# An antibody Fv on a helical face of acyl carrier protein

The target was an acyl carrier protein from Sporomusaceae, a small protein of the family that carries growing acyl chains during their synthesis.

Target sequence: MDVNEIEKVIRGILAERVPGLKAEDIAPQAELSSLGLDSLAFSWVLADMEEAFDIVMQGSDILHLKTLAAAVEYVAKRLQKA

Starting antibody, heavy and light chains: VH: QVQLVESGGGLIQPGGSLRLSCAVSGFKIHRRPQTWVRQAPGKGLEWVSVISRGGSTTYADSVVGRFTISRDNSKNTLYLQMNSLRAEDTAVYYCASAGFFSGFLLLIFYWGQGTLVTVSS VL: DIQMTQSPSTLSASVGDRVTITCRASQSIDTNLAWYQQKPGKAPKLLIYDASSLESGVPSRFSGSGSGTEFTLTISSLQPDDFATYYCQQSDEDQRITFGQGTKVDIK

Folding the sequences together gives this model.
Amino acid sequence: MDVNEIEKVIRGILAERVPGLKAEDIAPQAELSSLGLDSLAFSWVLADMEEAFDIVMQGSDILHLKTLAAAVEYVAKRLQKA
Amino acid sequence: QVQLVESGGGLIQPGGSLRLSCAVSGFKIHRRPQTWVRQAPGKGLEWVSVISRGGSTTYADSVVGRFTISRDNSKNTLYLQMNSLRAEDTAVYYCASAGFFSGFLLLIFYWGQGTLVTVSS
Amino acid sequence: DIQMTQSPSTLSASVGDRVTITCRASQSIDTNLAWYQQKPGKAPKLLIYDASSLESGVPSRFSGSGSGTEFTLTISSLQPDDFATYYCQQSDEDQRITFGQGTKVDIK
């Protein structure tokens, strides 16, 4: 899965969990904390990402998810590992 | 609507066994860590056990070796098998669903109503 | 295991008072701390996460601060709805969860 496909999936997840947010409107460098996610919605974003990419994240992995661009990079790196 | 409903509480003698169930609706339980938290009458909250999304289990020292957390994903049900029960296990047992936020912090977002377990001669 | 010690165990306060509750961890937990409110006969409700962030729908009179080993929950002007028991909570890398013993806020 290339980074453009990963980004498209993550944008969809974020838009679904934030009322009124359009996937195309998310700036790659904007902090995810500024998108109107409360802690519950954010925890569902993590669960949705785990399901979509078939990965299991640990609490320490969440430090990588500051921005959309960082989340895409994190997932790309995870999918390269055996 | 998310709903967690505990059942299986009751009166049991010391040394006995009891299994608590928690029926979850509104999401599939394997998608979140599931936990049991108990509260003795008039006392504070005490964490009992957690099962992670990946199925790993962790127990409080007070119950390890006696209690077993498990889930049945096809029934969307969490369980707590309690063996070798003691008077100090008397409490309301809450089923709860958690999620990660930052670092190692698990936040407990959804709670059941609780089921009372009384361990008494 | 990480121990969480709350103080005071009980306090009496009047409507309008500023209330401060402290929670101390036996080792550094960075900002990995949550606060819960529990009313009699009810399950706990999340108030504060990540030491200082308000959960959605929590009144702005609630605030949290601290990092490392010492944390504070403050109610700037106590309201009738705030008489409850408050718990701090942490979790470690093994997903072990620890609550403080609780602080009961009673009407004076």

All structures here were modelled, and every binding outcome is a computed interface score, not a laboratory measurement.

The site lay mostly on target helices. It mixed nonpolar and aromatic residues (Leu40, Phe42, Trp44, Ile62) with serines (Ser39, Ser43) and acids (Asp48, Glu50, Glu51), beside a loop running from Ile55 to Gln58. Each variant was compared with the baseline, the best design up to that point.

## CDR-H1 and its neighbours

The first variant joined heavy-chain Arg32Ala + Arg53Trp to light-chain Ser56Asp. Predicted binding was far weaker, and the baseline stood. Arg32 in CDR-H1 had hydrogen-bonded to target Ser43 and packed on Trp44; Arg53 in CDR-H2 had paired with Glu50 and bonded to the backbone of Ile55; Ser56 in CDR-L2 had sat against Asp38. The new complex was not modelled with confidence, so its contacts are unknown. Tryptophan's lack of charge to offer Glu50 probably hurt.

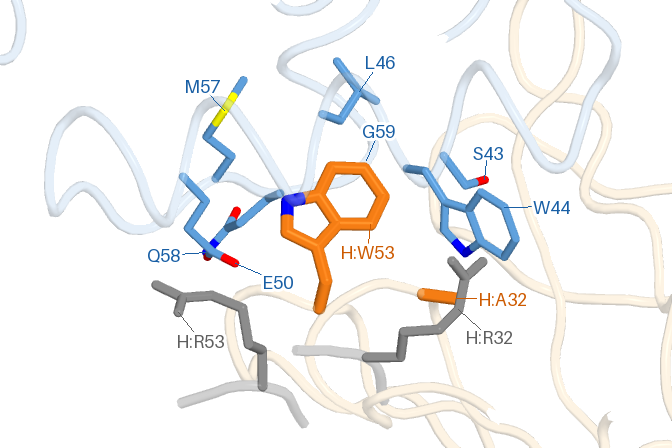
Heavy-chain Arg53Trp and Arg32Ala near target Glu50, Ser43 and Trp44, with old side chains gray, new ones orange and target residues blue. Here and below, any dashes link polar atoms that lie close in one sampled model; the text counts only contacts that most of the models share.

Next came heavy-chain Arg32Val + Tyr110Met with light-chain Tyr49Leu. The variant ranked far lower, leaving the baseline unchanged. Tyr110 in CDR-H3 had packed on target Leu40 and hydrogen-bonded to Trp44, while the framework residue Tyr49 had packed on Ser39. No reliable new contacts could be read. Methionine cannot replace a tyrosine hydroxyl, a likely part of the loss, though the three effects were not separated.

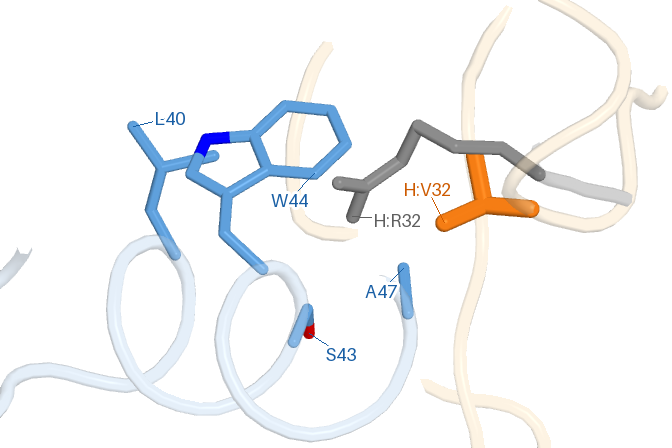
Heavy-chain Arg32Val near target Ser43, Trp44, Leu40 and Ala47.

Heavy-chain Phe27Leu + Phe101Pro and light-chain Ser56Asn followed. The modelled interaction became far weaker, and none of the three was kept. In the baseline, Phe27 of CDR-H1 packed on target Trp44, and Phe101 of CDR-H3 packed on Ser39 and Phe42. The model gave no dependable placement for the replacements. Both heavy-chain changes removed an aromatic ring, which may have cost nonpolar contact.

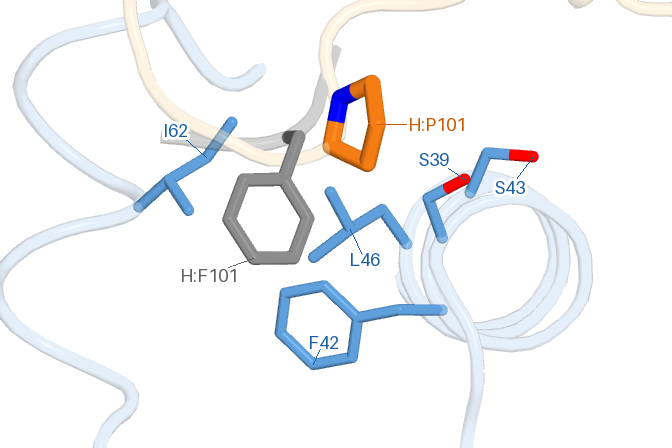
Heavy-chain Phe101Pro near target Ser39 and Phe42.

## The CDR-H3 aromatics and the light-chain edge

Heavy-chain Phe100Asp + Phe101Trp was combined with light-chain Tyr49Arg. Predicted affinity fell sharply, so the baseline held. Phe100 had packed on target Gly59 and Ile62, beside the Phe101 contacts with Ser39 and Phe42. The variant's own arrangement was too uncertain to interpret. A charged aspartate was probably a poor substitute for phenylalanine against Ile62; tryptophan's separate effect remained unknown.

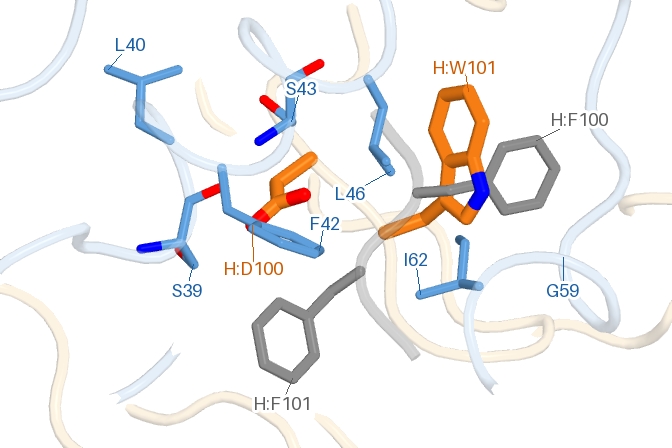
Heavy-chain Phe101Trp and Phe100Asp, laid onto the earlier design's pose, near target Phe42, Ser39 and Ile62.

Three heavy-chain substitutions, Arg31Lys + Arg32Leu + Gly99Gln, came next. This variant ranked lower, and the baseline remained. Lys31 kept the packing on target Trp44 and the salt bridges to Asp48 and Glu51, despite nearby Arg17 carrying the same charge. Leu32 still packed on Trp44 but lost the hydrogen bond to Ser43. Gln99 now packed on Ser43, and Tyr110 gained packing on Trp44. These mixed changes do not show which substitution was responsible.

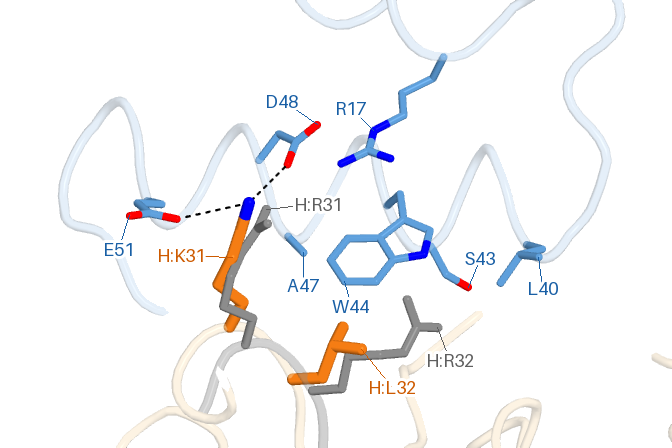
Heavy-chain Arg31Lys and Arg32Leu near target Asp48, Glu51, Ser43 and Trp44.

Heavy-chain Phe104Leu + light-chain Glu55Val was then modelled. Predicted binding was far weaker; the baseline did not move. Phe104 had made only slight contact with target Ser60, whereas Glu55 in CDR-L2 had hydrogen-bonded to Ser39. The altered interface could not be placed confidently. Valine's side chain cannot form that hydrogen bond, which offers a plausible but partial reason.

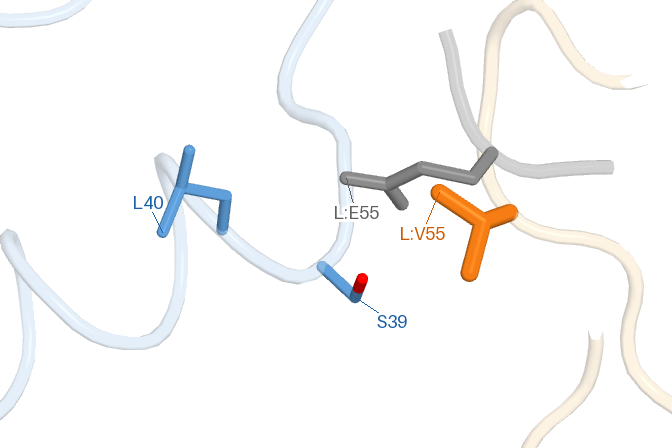
Light-chain Glu55Val near target Ser39 and Leu40.

The following variant carried heavy-chain Phe109Gly + Tyr110His and light-chain Tyr49Ala. It ranked far lower and was set aside. Phe109 had packed on target Ser39, Leu40 and Ser43; Gly109 grazed only Leu40. His110 kept the hydrogen bond to Trp44 and packed there, but lost Leu40, and Ala49 scarcely reached Ser39. Arg31 also lost its packing on Trp44, and Arg53 its bond to the Ile55 backbone. New contacts from Leu107 and Glu55 did not compensate. The loss of side-chain bulk probably contributed.

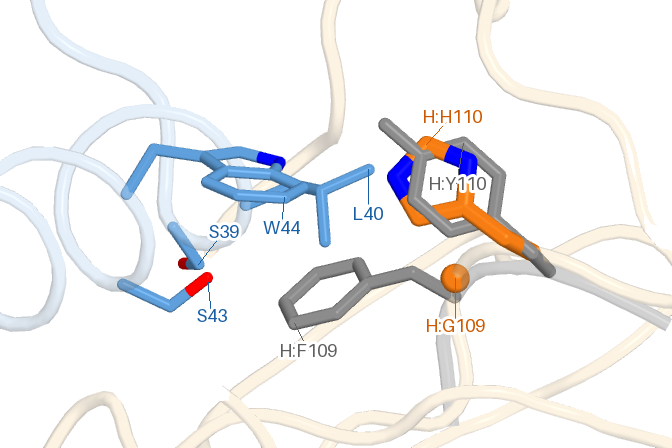
Heavy-chain Tyr110His and Phe109Gly near target Leu40, Trp44, Ser39 and Ser43.

Heavy-chain Gly103Phe + Tyr110Leu gave a much weaker predicted interaction, and the baseline was retained. Gly103 had lightly touched target Gly59, Ser60 and Ile62, while Tyr110 had contacted Leu40 and Trp44. No trustworthy new contacts emerged. Leucine lacks tyrosine's hydrogen-bonding group, and phenylalanine's bulk may also have fitted poorly; the pair cannot be untangled.

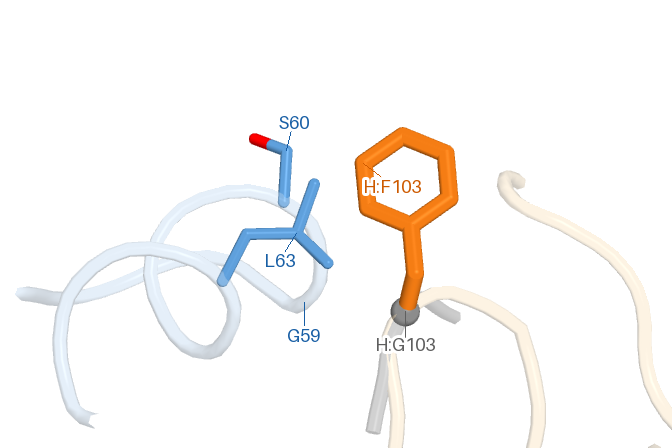
Heavy-chain Gly103Phe near target Gly59, Ser60 and Leu63.

## Residues 102 to 104 of CDR-H3

Heavy-chain Ser102Gly + Phe104Gly ranked higher, and both substitutions entered the baseline. Contacts changed little: Gly102 brushed target Gly59, Ile62 and Leu63, where Ser102 had brushed the latter two, and residue 104 shifted its slight contact from Ser60 to Gly59. Those contacts do not explain the gain.

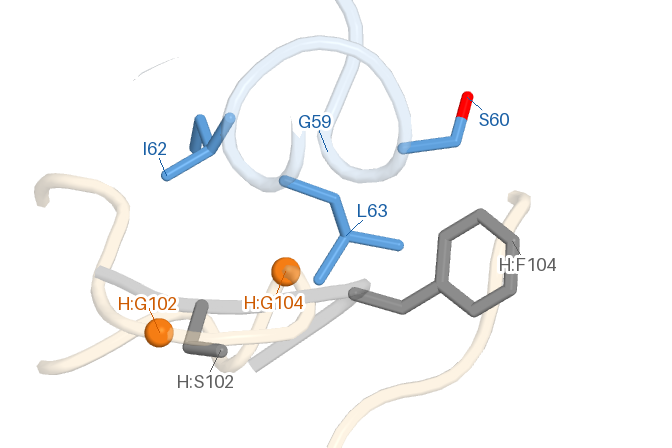
Heavy-chain Ser102Gly and Phe104Gly near target Gly59, Ser60, Ile62 and Leu63.

Heavy-chain Gly104Phe + Phe109Ile restored the original residue at 104 while changing 109. Predicted affinity dropped greatly, so Gly104 and Phe109 stayed. Phe109 had been packing on target Ser39, Leu40 and Ser43; the replacement interface was not resolved with confidence. Isoleucine is nonpolar but not aromatic, which may have mattered at 109.

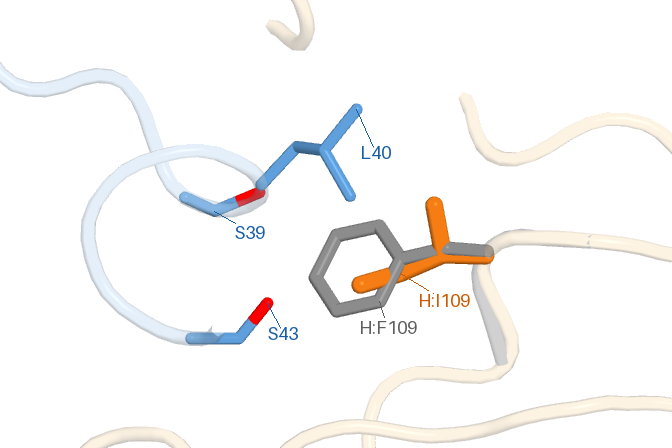
Heavy-chain Phe109Ile, laid onto the earlier design's pose, near target Ser39, Leu40 and Ser43.

The next variant paired heavy-chain Arg32Leu + Gly102Ser with light-chain Gln95Leu. Predicted binding was about level with the baseline, which was left unchanged. Leu32 kept its packing on target Trp44 without the Ser43 hydrogen bond, and Ser102 packed on Phe42. The Phe100 backbone gained a hydrogen bond to Ser43, but Arg31 lost its salt bridge to Glu51. Residue 95 had no steady target contact either way. Gains and losses may have roughly balanced.

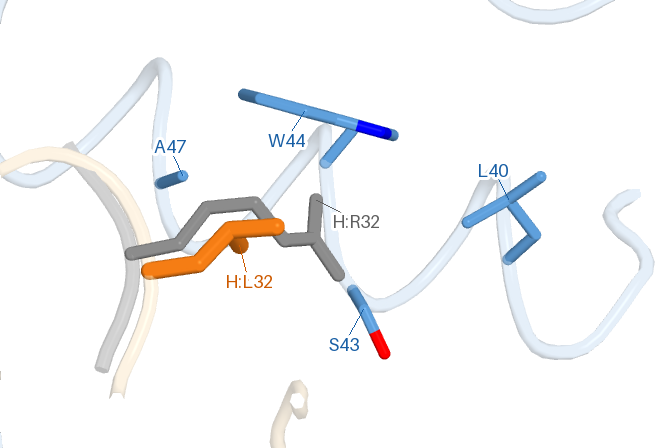
Heavy-chain Arg32Leu near target Trp44, Ser43, Leu40 and Ala47.

## CDR-H1 charge and the CDR-L2 acid

Heavy-chain Arg31Phe + Gly54Arg with light-chain Glu55His ranked far lower, and the baseline persisted. Arg31 had bridged target Asp48 and Glu51, Gly54 had lightly touched Val56, and Glu55 had hydrogen-bonded to Ser39 despite lying near like-charged Asp38. The model was unsure of the new arrangement. Phenylalanine could not supply Arg31's positive charge to the acids, a probable contributor.

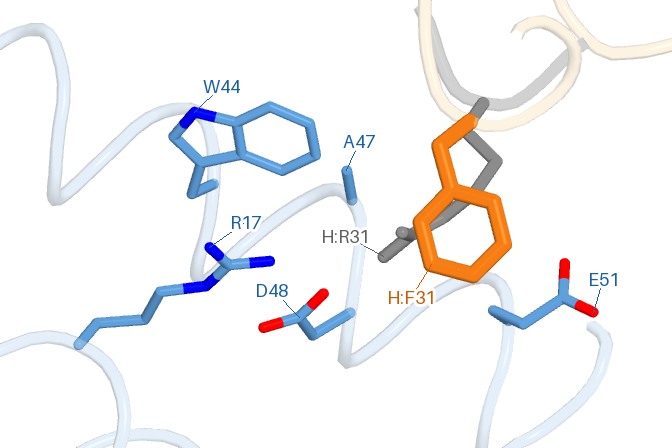
Heavy-chain Arg31Phe near target Asp48, Glu51, Trp44 and Arg17.

Heavy-chain Gly102Ser + Gly103Asp was joined with light-chain Glu55Asp. The modelled interaction grew stronger, and all three were carried forward. Ser102 packed on target Phe42, and its backbone hydrogen-bonded to Lys66. Asp103 lightly touched Leu63 and Lys66, Asp55 kept the hydrogen bond to Ser39, and Phe100 gained packing on Gln58. Aspartate's negative charge near Lys66 may have helped, but no single substitution was isolated.

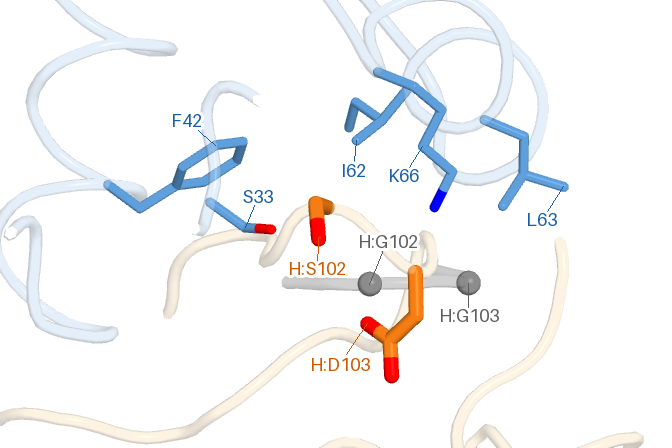
Heavy-chain Gly102Ser and Gly103Asp near target Phe42, Leu63 and Lys66.

## CDR-H3 beside Ser43

Heavy-chain Arg32Leu + Phe109His and light-chain Asn32Gly came together. Predicted affinity rose, and the trio became part of the baseline. His109 preserved the packing on target Ser39, Leu40 and Ser43 and added a hydrogen bond to Ser43. Leu32 retained Trp44. Elsewhere, heavy-chain His30 bonded to Glu51, Arg53 bridged Glu51, and the Gly99 backbone bonded to Ser43. Light-chain residue 32 had no steady contact before or after. Histidine's combination of aromatic ring and polarity plausibly suited this spot.

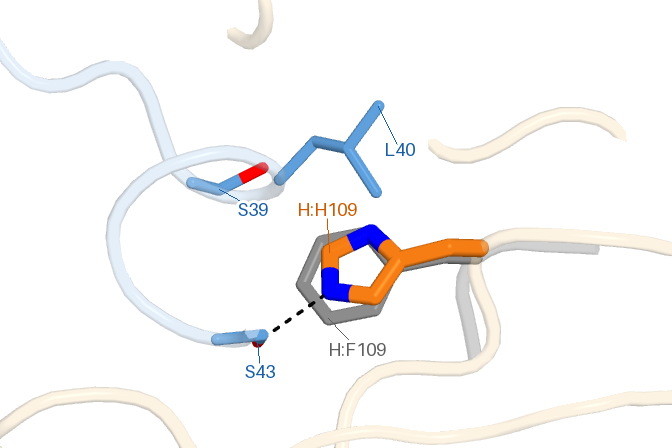
Heavy-chain Phe109His near target Ser43, Ser39 and Leu40.

Heavy-chain Arg53Gln + Phe100Pro + Tyr110Arg completed the series. Predicted binding was far weaker, and the baseline was kept. Arg53 had bridged target Glu50 and Glu51; Phe100 had packed on Gln58, Gly59 and Ile62; Tyr110 had packed on Leu40 and Trp44 and hydrogen-bonded to Trp44. The new contacts were too uncertain to read. Uncharged glutamine could not form Arg53's salt bridges, one likely factor among three.

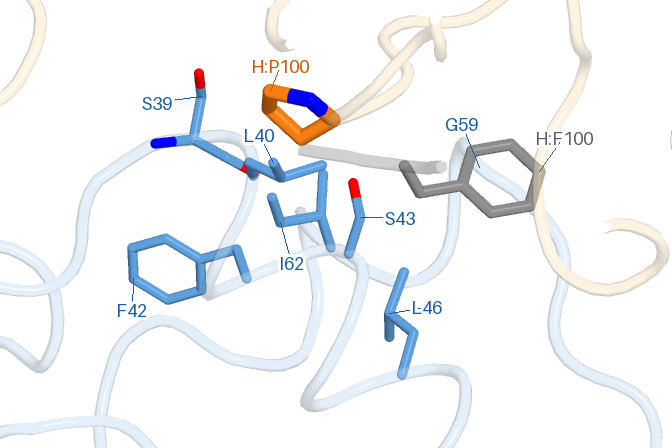
Heavy-chain Phe100Pro near target Gly59, Ile62, Ser43 and Phe42.

## The complete interface

The best design was therefore the variant with heavy-chain Arg32Leu + Phe109His and light-chain Asn32Gly, built on the earlier gains. Against the start it also carried heavy-chain Gly103Asp + Phe104Gly and light-chain Glu55Asp; Ser102 had returned. It ranked far higher than the start, with a confidently modelled interface.

Final antibody, heavy and light chains: VH: QVQLVESGGGLIQPGGSLRLSCAVSGFKIHRLPQTWVRQAPGKGLEWVSVISRGGSTTYADSVVGRFTISRDNSKNTLYLQMNSLRAEDTAVYYCASAGFFSDGLLLIHYWGQGTLVTVSS VL: DIQMTQSPSTLSASVGDRVTITCRASQSIDTGLAWYQQKPGKAPKLLIYDASSLDSGVPSRFSGSGSGTEFTLTISSLQPDDFATYYCQQSDEDQRITFGQGTKVDIK

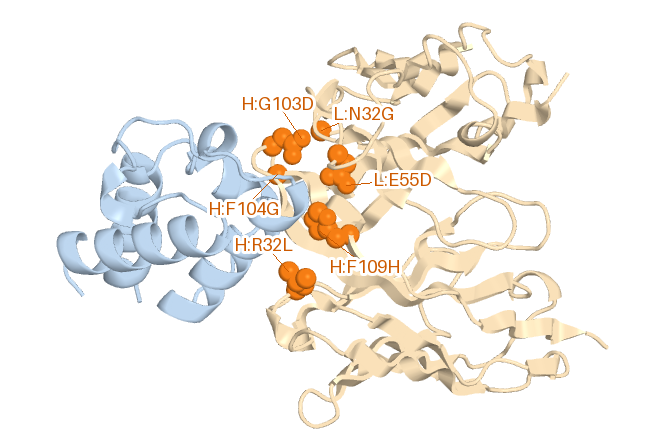
The whole final complex, with the target pale blue, the binder pale orange and the side chains that differ from the start shown as orange spheres.

## What this target wants from a binder

The predictions favored positive charge at heavy-chain Arg31 and Arg53, facing target Asp48, Glu50 and Glu51. Uncharged replacements appeared only in much weaker variants, and even Arg31Lys came in a weaker one. At heavy-chain 32, nonpolar leucine was workable against Trp44, with results that depended on its companions.

In CDR-H3, they favored keeping Phe100, Phe101 and Tyr110, and an aromatic residue at 109, where histidine could also reach Ser43. Glycine at 104 and aspartate at 103, near Lys66, came with gains. On the light chain, Tyr49 and Ser56 were best left alone, and a short acid at 55 suited Ser39.

The changes to avoid, on these predictions, were loss of the CDR-H3 aromatics and loss of the arginine charges facing the acids. Because substitutions were always combined, each of these lessons remains a tendency, not a proven single-residue effect.